# Mutating a minibinder against a DUF4916 domain-containing protein

The target was a DUF4916 domain-containing protein: MSLLPAPLYEQIEKSIPIACVDFVPLRRTSTIEVGLIERESPFGVVWCHLGGRILRGETVAQALRRHAVDTLDVELDLPADPQPDYVYQWFPPAVAPNDGTPHGDDPRKQAIGLSFIVEMVGEPRPRNEALGFDYFALDSLPQPLWPGTEYLVRTMLERRRGASADATGR

The starting minibinder, and first template, was: VSDANLTPLQLYNKAQKAELREELGREPTIEEMRALAKAINARAGTDPEYQAAKAEVDREYGRRR

Folding the sequences together gives this model.
């Protein structure tokens, strides 16, 4: 897959929603921890979930694996047909909803994020957009965060816990 | 692709990176960039130029949180 020329991609980003995968790795120690990257952003240098656009010709699993390799040089332990834990929406200010719909901020594009909690295989080596990587307990998330990342992380974990409790309680 | 599409915080960070590059005489390593990022964030409460850039970004984007 090759990237589009930047001027064309910029026009596309301003014209239609972009399909993305978004994800955070999970680690369990004495508590549940989520992995985040430190990166340059429209909001300064922030902590953020991983992810990015799906390229034409990629499956969801292929996009997840490509972003994991490109950002941290790690593999992911995924099922063959991974399904998102949450579908989260991202908007530039001009088109953001005013009706209470949960969403994140992205001044560059409107995005539909297929969002996943994942398991990494290998030791993370930050590269490309990632200046750093660390795990954080949910009660000690770092600042500043990309606007929307905290809601995304907490919502995915809540939905996964609800799904797990449902299966267990049967 | 151009600076015209960068936010004020992106422009601030770009200027800080350019100063570091000039001081080093080379491109910074990823470790040096991480250290710069931490230094920028640590002075957020005291640097008026940073505060002005952040206020502009917050006014335009942050009010929708």
């Amino acid at each position: 897959m090759s990237l589009l020329p930047a001027p064309l991609y910029e026009q596309i980003e301003k014209s239609i929603p972009i399909a993305c995968v978004d994800f955070v790795p999970l680690r369990r120690t004495s508590t549940i921890e989520v992995g985040l990257i430190e990166r340059e952003s429209p909001f300064g240098v922030v902590w953020c979930h991983l992810g990015g656009r799906i390229l034409r010709g990629e499956t969801v699993a292929q996009a997840l694996r490509r972003h994991a390799v490109d950002t941290l040089d790690v593999e992911l332990d995924l099922p063959a047909d991974p399904q998102p834990d949450y579908v989260y929406q991202w908007f530039p200010p001009a088109v953001a909803p005013n009706d209470g719909t949960p969403h994140g901020d992205d001044p560059r594009k409107q995005a539909i994020g297929l969002s996943f909690i994942v398991e990494m295989v290998g030791e993370p080596r930050p590269r490309n957009e990632a200046l750093g990587f660390d795990y954080f307990a949910l009660d000690s998330l770092p600042q500043p965060l990309w606007p929307g990342t905290e809601y995304l992380v907490r919502t995915m974990l809540e939905r996964r816990r609800g799904a797990s409790a449902d299966a267990t309680g049967r | 692709v151009s600076d015209a599409n960068l936010t004020p915080l992106q422009l601030y960070n770009k200027a800080q990176k350019a100063e570091l590059r000039e001081e080093l005489g080379r491109e910074p390593t990823i470790e040096e960039m991480r250290a710069l990022a931490k230094a920028i964030n640590a002075r957020a409460g005291t640097d008026p130029e940073y505060q002005a850039a952040k206020a502009e970004v917050d006014r335009e984007y942050g009010r929708r949180r």

All structures and binding effects described here are computed predictions, with no measurements behind them.

## Helix 2 and its neighbours along the target's strands

Round 1 put isoleucine in place of Arg34, and predicted binding suffered. From helix 2, the arginine had formed salt bridges with the target's Glu38 and Asp134 while lying against its Leu131 and Gly132. The variant could not be placed reliably on the target, plausibly because a short, uncharged side chain cannot pair with those acids.

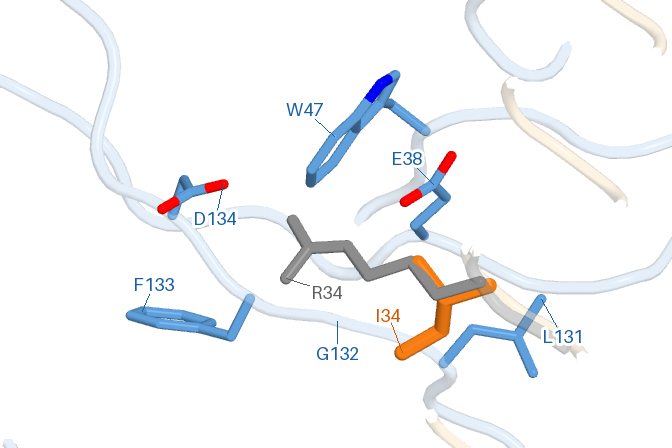
Isoleucine (orange) in place of Arg34 (gray), with target residues including Glu38, Leu131 and Asp134 in blue. Each close-up shows one of several predicted models, with close polar atoms joined by dashes; the text follows the consensus of the predictions, so the two can differ.

When round 2 put aspartate in place of Thr7 and tyrosine in place of Asn13, modelled binding went down. Thr7, in the loop before helix 1, had rested on the target's Pro42 and hydrogen-bonded to its backbone, while Asn13 only grazed the target's Gly44 and Val45. No dependable complex emerged. Aspartate's inability to donate that bond or tyrosine's bulk could have been responsible.

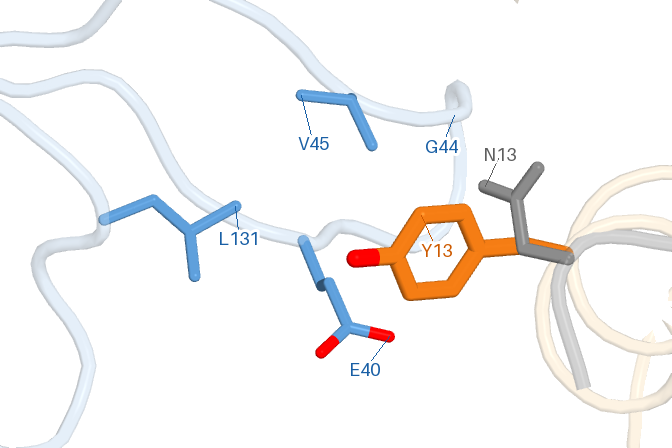
Tyrosine in place of Asn13, overlaid on the template's pose near target Glu40, Gly44 and Val45.

In the round 3 variant, with lysine in place of Val1 and methionine in place of Asn41, predicted recognition was poorer than in the template. Val1 had merely brushed the target's Glu10, but Asn41 on helix 2 had hydrogen-bonded to the backbone of target Val45. Methionine lacks the amide for this, making it the likelier cause, although the variant's contacts were uncertain.

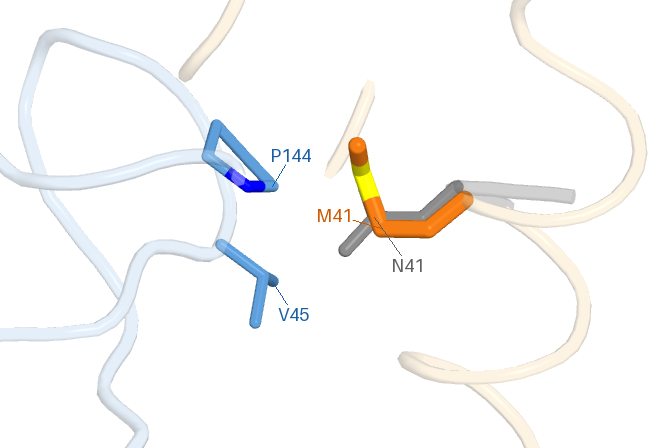
Methionine in place of Asn41, overlaid on the template's pose beside target Val45 and Pro144.

The round 4 binder, bearing phenylalanine in place of Leu9, serine in place of Arg34 and alanine in place of Arg65, was predicted to stick worse than the template. Leu9 on helix 1 had sat against the target's Phe43 and Gly44, whereas Arg65 had no lasting partner. The binding mode was unresolved. Losing the charge at position 34 again was a reasonable suspect, as was crowding by the new ring.

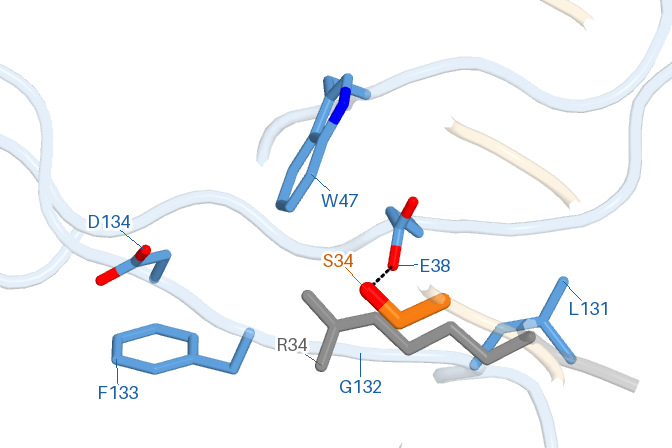
Serine in place of Arg34, with target Glu38, Trp47, Leu131 and Asp134.

As for glutamate in place of Ile30, in round 5, computed binding weakened. Ile30 on helix 2 had made a hydrophobic contact with the target's Leu131, and the variant found no convincing position. A carboxylate is costly to strip of water, and a leucine probably offered it nothing in return.

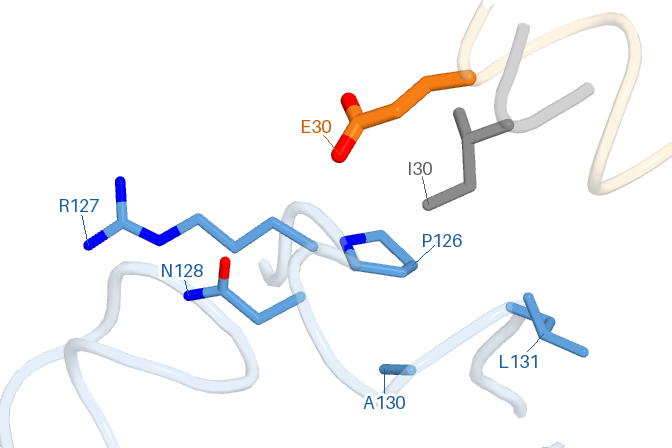
Glutamate in place of Ile30, with target Pro126, Ala130 and Leu131.

## Around the target's Pro42, Pro93 and Pro107 loops

With isoleucine in place of Val1, lysine in place of Val57 and alanine in place of Arg65 in round 6, expected binding fell. The binder's end residues had contributed little contact, but Val57 on helix 3 had leaned on the target's Phe43. A charge beside that ring may have been unwelcome, though there was no trustworthy complex to confirm it.

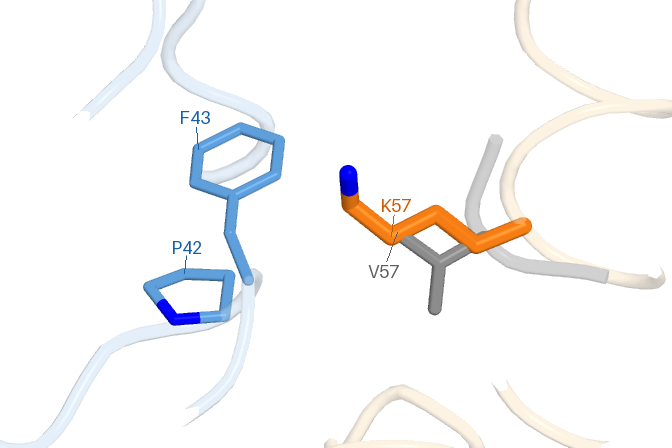
Lysine in place of Val57, overlaid on the template's pose by target Pro42 and Phe43.

In the round 7 variant, with tyrosine in place of Thr7 and isoleucine in place of Asn13, predicted recognition was greatly improved over the template. Tyr7 still touched the target's Pro42 and now reached its Pro107, where it made a backbone hydrogen bond instead. Ile13 settled against target Glu40, Gly44 and Val45, apparently filling space that asparagine had left open. The binder's Tyr61 also gained a hydrogen bond to the backbone of target Asp106. Neither mutation could be credited alone, and both entered the template.

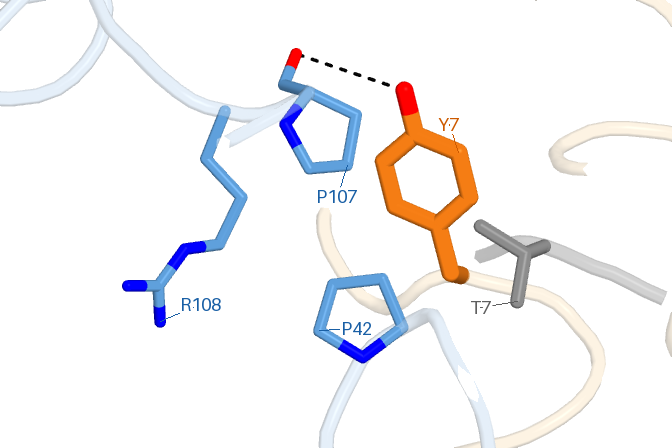
Tyrosine in place of Thr7, with target Pro42, Pro107 and Arg108.

The round 8 binder, bearing lysine in place of Leu9, was modelled as holding on far worse than the new template. Leucine had covered the target's Phe43 and Gly44, and with lysine no clear binding mode remained. This lone mutation suggested that the patch needs a nonpolar partner.

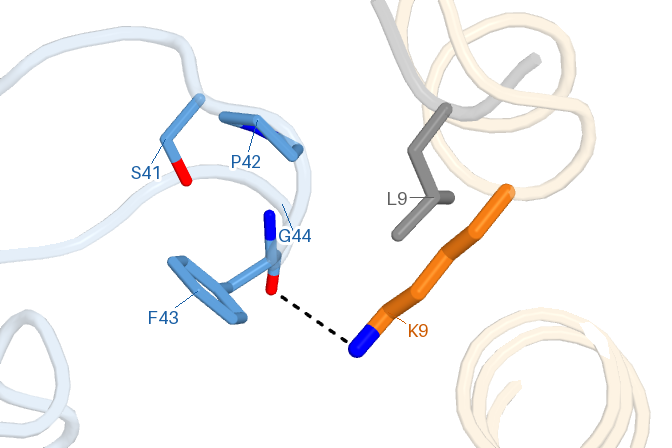
Lysine in place of Leu9, facing the target loop from Ser41 to Gly44.

For tyrosine in place of Arg64, in round 9, predicted binding was essentially unaffected. The arginine, in the binder's tail, had lain against the target's Pro93 and Ala96, while tyrosine made no persistent contact. Those tail contacts therefore seemed to be worth little here. The template kept Arg64.

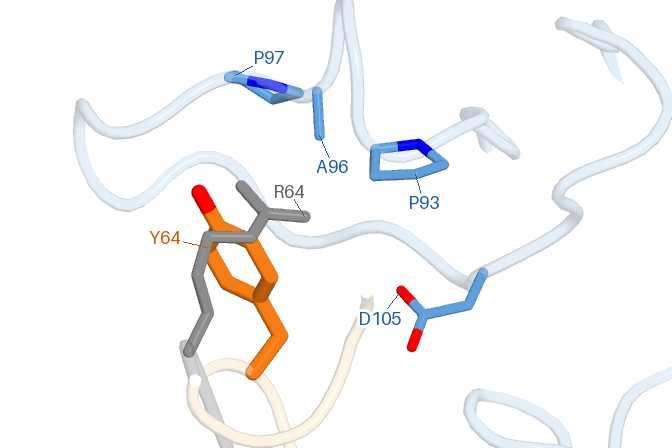
Tyrosine in place of Arg64, with target Pro93, Ala96, Pro97 and Asp105.

When round 10 put threonine back in place of Tyr7, glutamate in place of Gln10 and glutamate in place of Asp58, computed binding went up. The binder's Glu10 kept glutamine's contacts with target Ser41 and Pro42 and added a salt bridge to target Arg108. Thr7 recovered its hydrogen bond to the target's Pro42 backbone while still touching Pro107, and position 58 remained unengaged.

Elsewhere, Arg34 lost its contact with target Gly132 and its salt bridge to Asp134, and Tyr61 lost its bond to target Asp106. The new charge pair was an attractive explanation for the net gain, but it was not tested alone. All three mutations were carried forward.

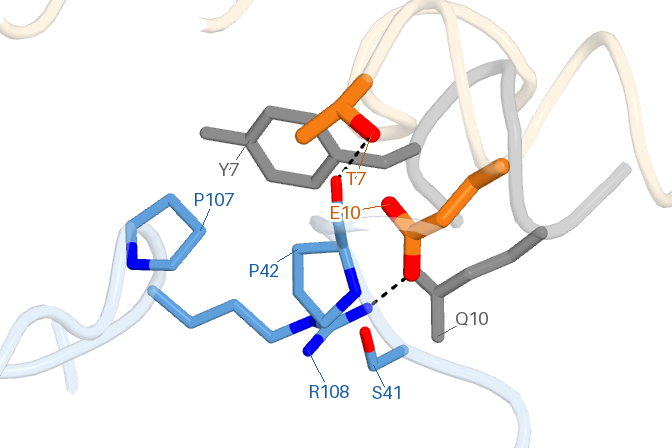
Threonine in place of Tyr7 and glutamate in place of Gln10, with target Ser41, Pro42, Pro107 and Arg108.

## Helix 1 and the positions around it

In the round 11 variant, with alanine in place of Pro8 and histidine in place of Gln16, predicted recognition was far poorer than in the template. Neither original residue had touched the target consistently, and the variant's placement was uncertain, so contacts did not explain the result. Proline may have helped define the start of helix 1.

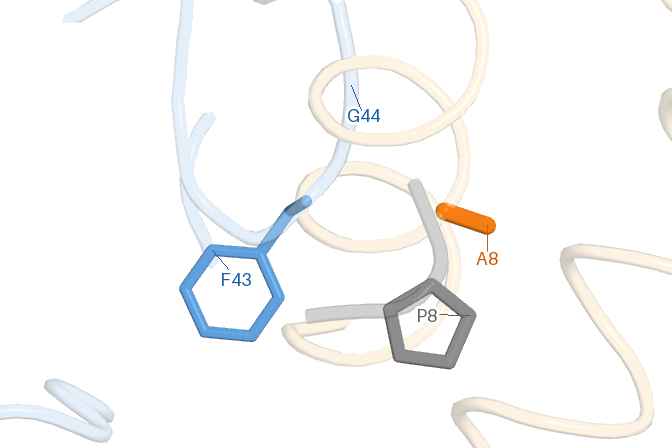
Alanine in place of Pro8, overlaid on the template's pose near target Phe43 and Gly44.

The round 12 binder, bearing glycine in place of Ile13, aspartate in place of Glu58 and arginine in place of Glu60, was expected to stick much worse than the template. It had no reliable docked arrangement. Glycine removed the side chain that had covered target Glu40, Gly44 and Val45, and may have loosened helix 1. Position 58 had no steady partner, but Glu60 had rested on target Pro93, so that charge reversal could also have contributed.

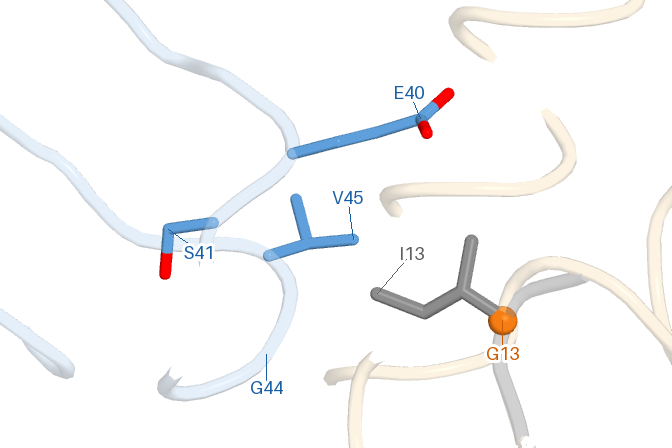
Glycine in place of Ile13, overlaid on the template's pose with target Glu40, Gly44 and Val45.

With valine in place of Thr7 in round 13, modelled binding suffered badly. Valine still touched the target's Pro42, but lost the backbone hydrogen bond and the contact with target Pro107. The binder shifted, its Lys38 giving up a salt bridge to target Glu38, and its Glu60 and Arg64 leaving target Pro93. Valine is roughly threonine with a methyl for the hydroxyl, so the hydroxyl probably helped seat this template.

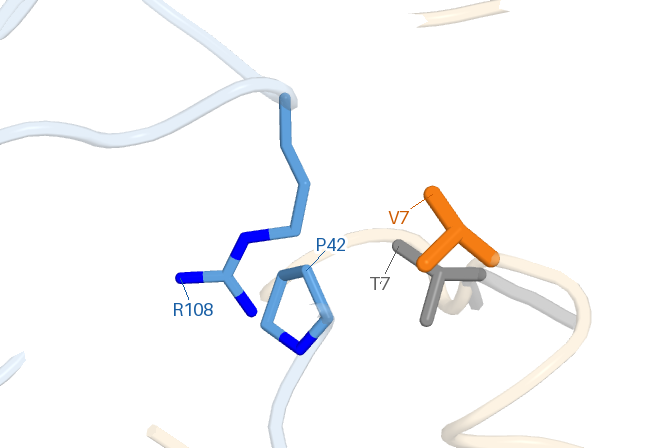
Valine in place of Thr7 near target Pro42 and Arg108, with the old binder overlaid on the new pose.

When round 14 put alanine in place of Lys17 and glutamine in place of Ala37, predicted binding dropped sharply. Lys17 had formed a salt bridge with the target's Glu40, and Ala37 on helix 2 had fitted against target Val45. The variant could not be positioned with confidence. Either the missing charge or a larger side chain in a tight spot might account for that.

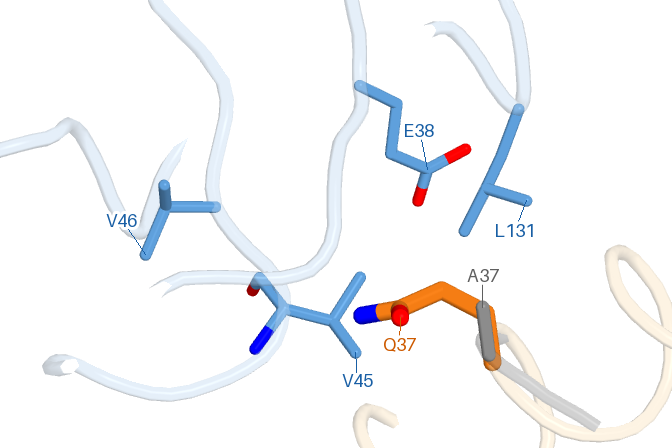
Glutamine in place of Ala37, overlaid on the template's pose among target Glu38, Val45 and Leu131.

In the round 15 variant, with glutamine in place of Leu9 and serine in place of Ile13, computed recognition was much poorer than in the template. Together, the original residues had presented a hydrophobic face to the target's Phe43, Gly44 and Val45. Making both polar left no credible complex, consistent with this stretch preferring nonpolar cover.

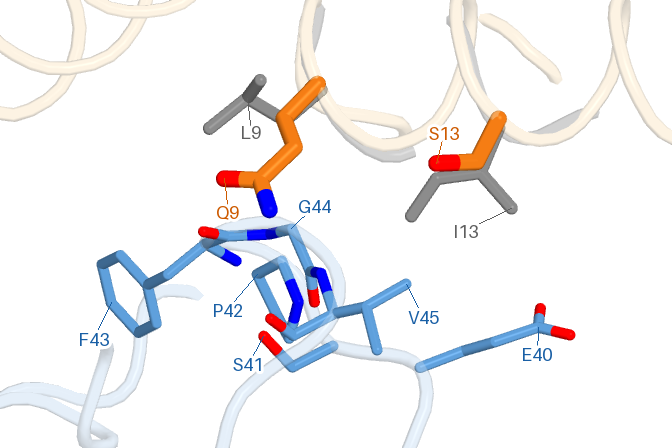
Glutamine in place of Leu9 and serine in place of Ile13, overlaid on the template's pose along target Glu40 to Val45.

The round 16 binder, bearing glutamine in place of Leu9 and isoleucine in place of Arg34, was predicted to grip far less well than the template. Arg34 had been lying on the target's Leu131 and hydrogen-bonding to its backbone, a bond isoleucine's side chain cannot make. Glutamine again replaced the nonpolar partner of target Phe43. The new contacts were unresolved, and earlier rounds cast suspicion on both mutations.

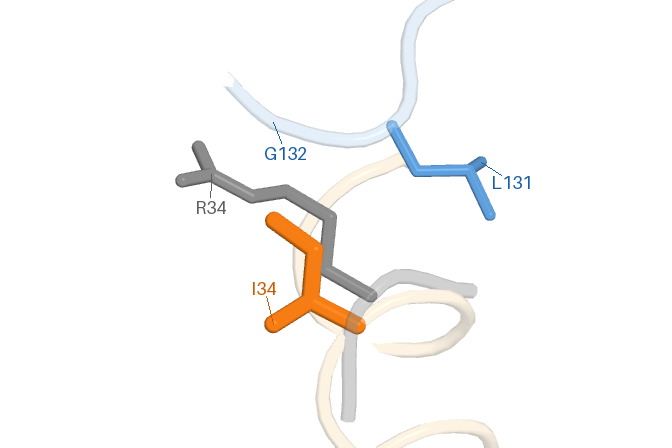
Isoleucine in place of Arg34, overlaid on the template's pose by target Leu131 and Gly132.

## The flanks of the interface

Round 17 combined aspartate in place of Glu10, phenylalanine in place of Tyr61 and lysine in place of Arg64, and expected binding suffered heavily. The binder's Glu10 had paired with target Arg108 and its Arg64 with target Asp105, while Tyr61 had nestled against target Phe43, Pro93 and Asp105. These conservative mutations left no well-defined complex. Shorter charged side chains may have fallen short of their partners, or the tyrosine hydroxyl may have mattered.

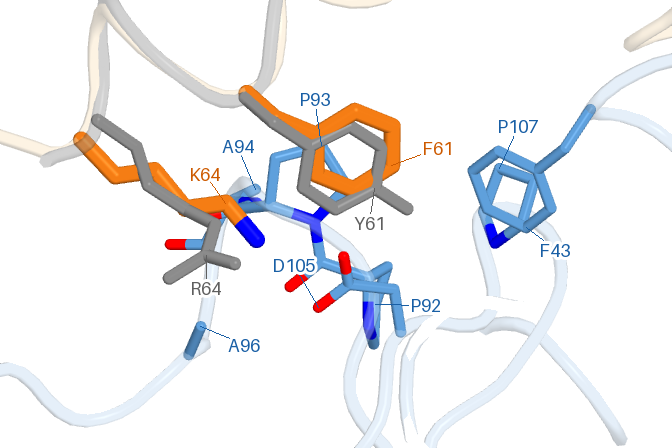
Phenylalanine in place of Tyr61 and lysine in place of Arg64, overlaid on the template's pose near target Phe43, Pro93 and Asp105.

When round 18 put glycine in place of Met33, predicted binding went up. Methionine, on helix 2, had only skimmed the target's Glu40 and Leu131, and glycine just brushed the latter, but the binder shifted. Its Glu10 gained a salt bridge to target Arg39 and a contact with Glu40, and its Thr7 met target Arg108. In exchange, Thr7 lost its hydrogen bond to target Pro42, and Lys17 parted from target Glu40. Removing bulk may have allowed a better seating, despite glycine's usual cost in a helix. Gly33 joined the template.

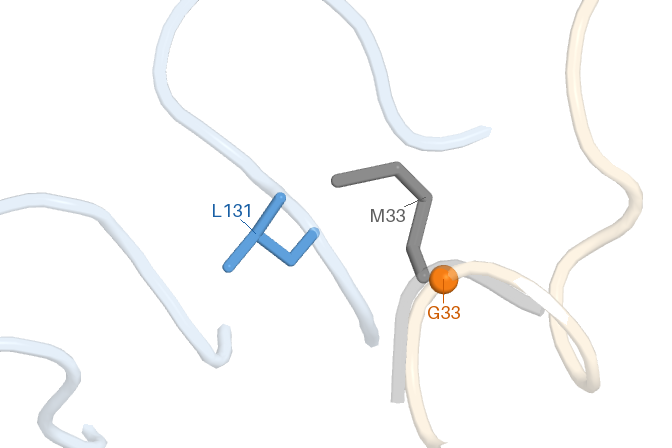
Glycine in place of Met33 beside target Leu131, with the old binder overlaid on the new pose.

In the round 19 variant, with tyrosine in place of Asn5 and glutamine in place of Arg63, modelled recognition was about equal to the template's. Asn5's hydrogen bond to target Glu13 gave way to glancing contacts with the target's Glu10 and Glu13, and position 63 lost a faint touch on target Pro93. Both loop positions appeared tolerant, and the template stayed as it was.

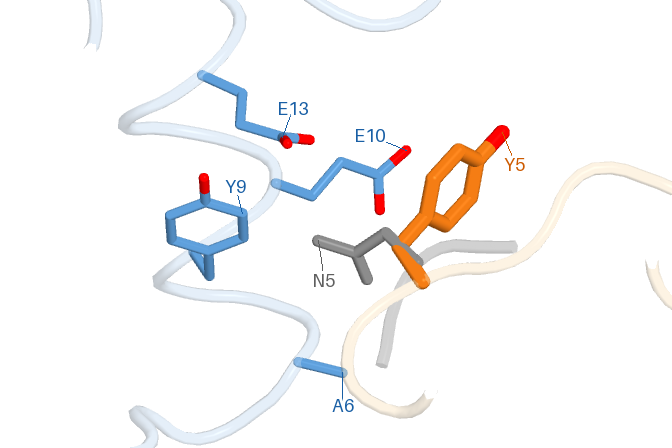
Tyrosine in place of Asn5, with target Ala6, Tyr9, Glu10 and Glu13.

## The interface as a whole

The best design came from round 18 and was predicted to bind far better than the start. It carried the new residues Glu10, Ile13, Gly33 and Glu58: VSDANLTPLELYIKAQKAELREELGREPTIEEGRALAKAINARAGTDPEYQAAKAEVEREYGRRR

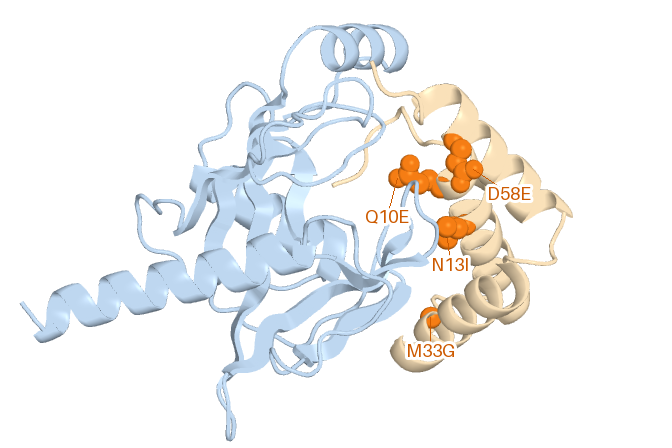
The final complex, with the target pale blue, the binder pale orange and side chains that differ from the start as orange spheres.

The predictions favored a binder that covered the target's Glu40 to Val45 stretch with aliphatic side chains, Leu9 and Ile13. Beside them, they favored a glutamate at binder position 10, which in the final complex paired with target Arg39 and Arg108. Position 7 did best in designs with a hydroxyl-bearing residue, although the hydrogen bond to target Pro42 was ultimately dispensable.

On helix 2, they favored Arg34 for the target's Glu38 and Asp134, a hydrophobic Ile30, which ended up against target Pro126, and glycine over methionine at position 33. Support for the binder's Pro8, Lys17, small Ala37, backbone-bonding Asn41 and Tyr61 was less direct, since each was changed only alongside other mutations.

By these predictions, the things to avoid were charged or polar residues at binder positions 9 and 30, a small or polar residue at 13, valine at 7 and loss of the arginine at 34.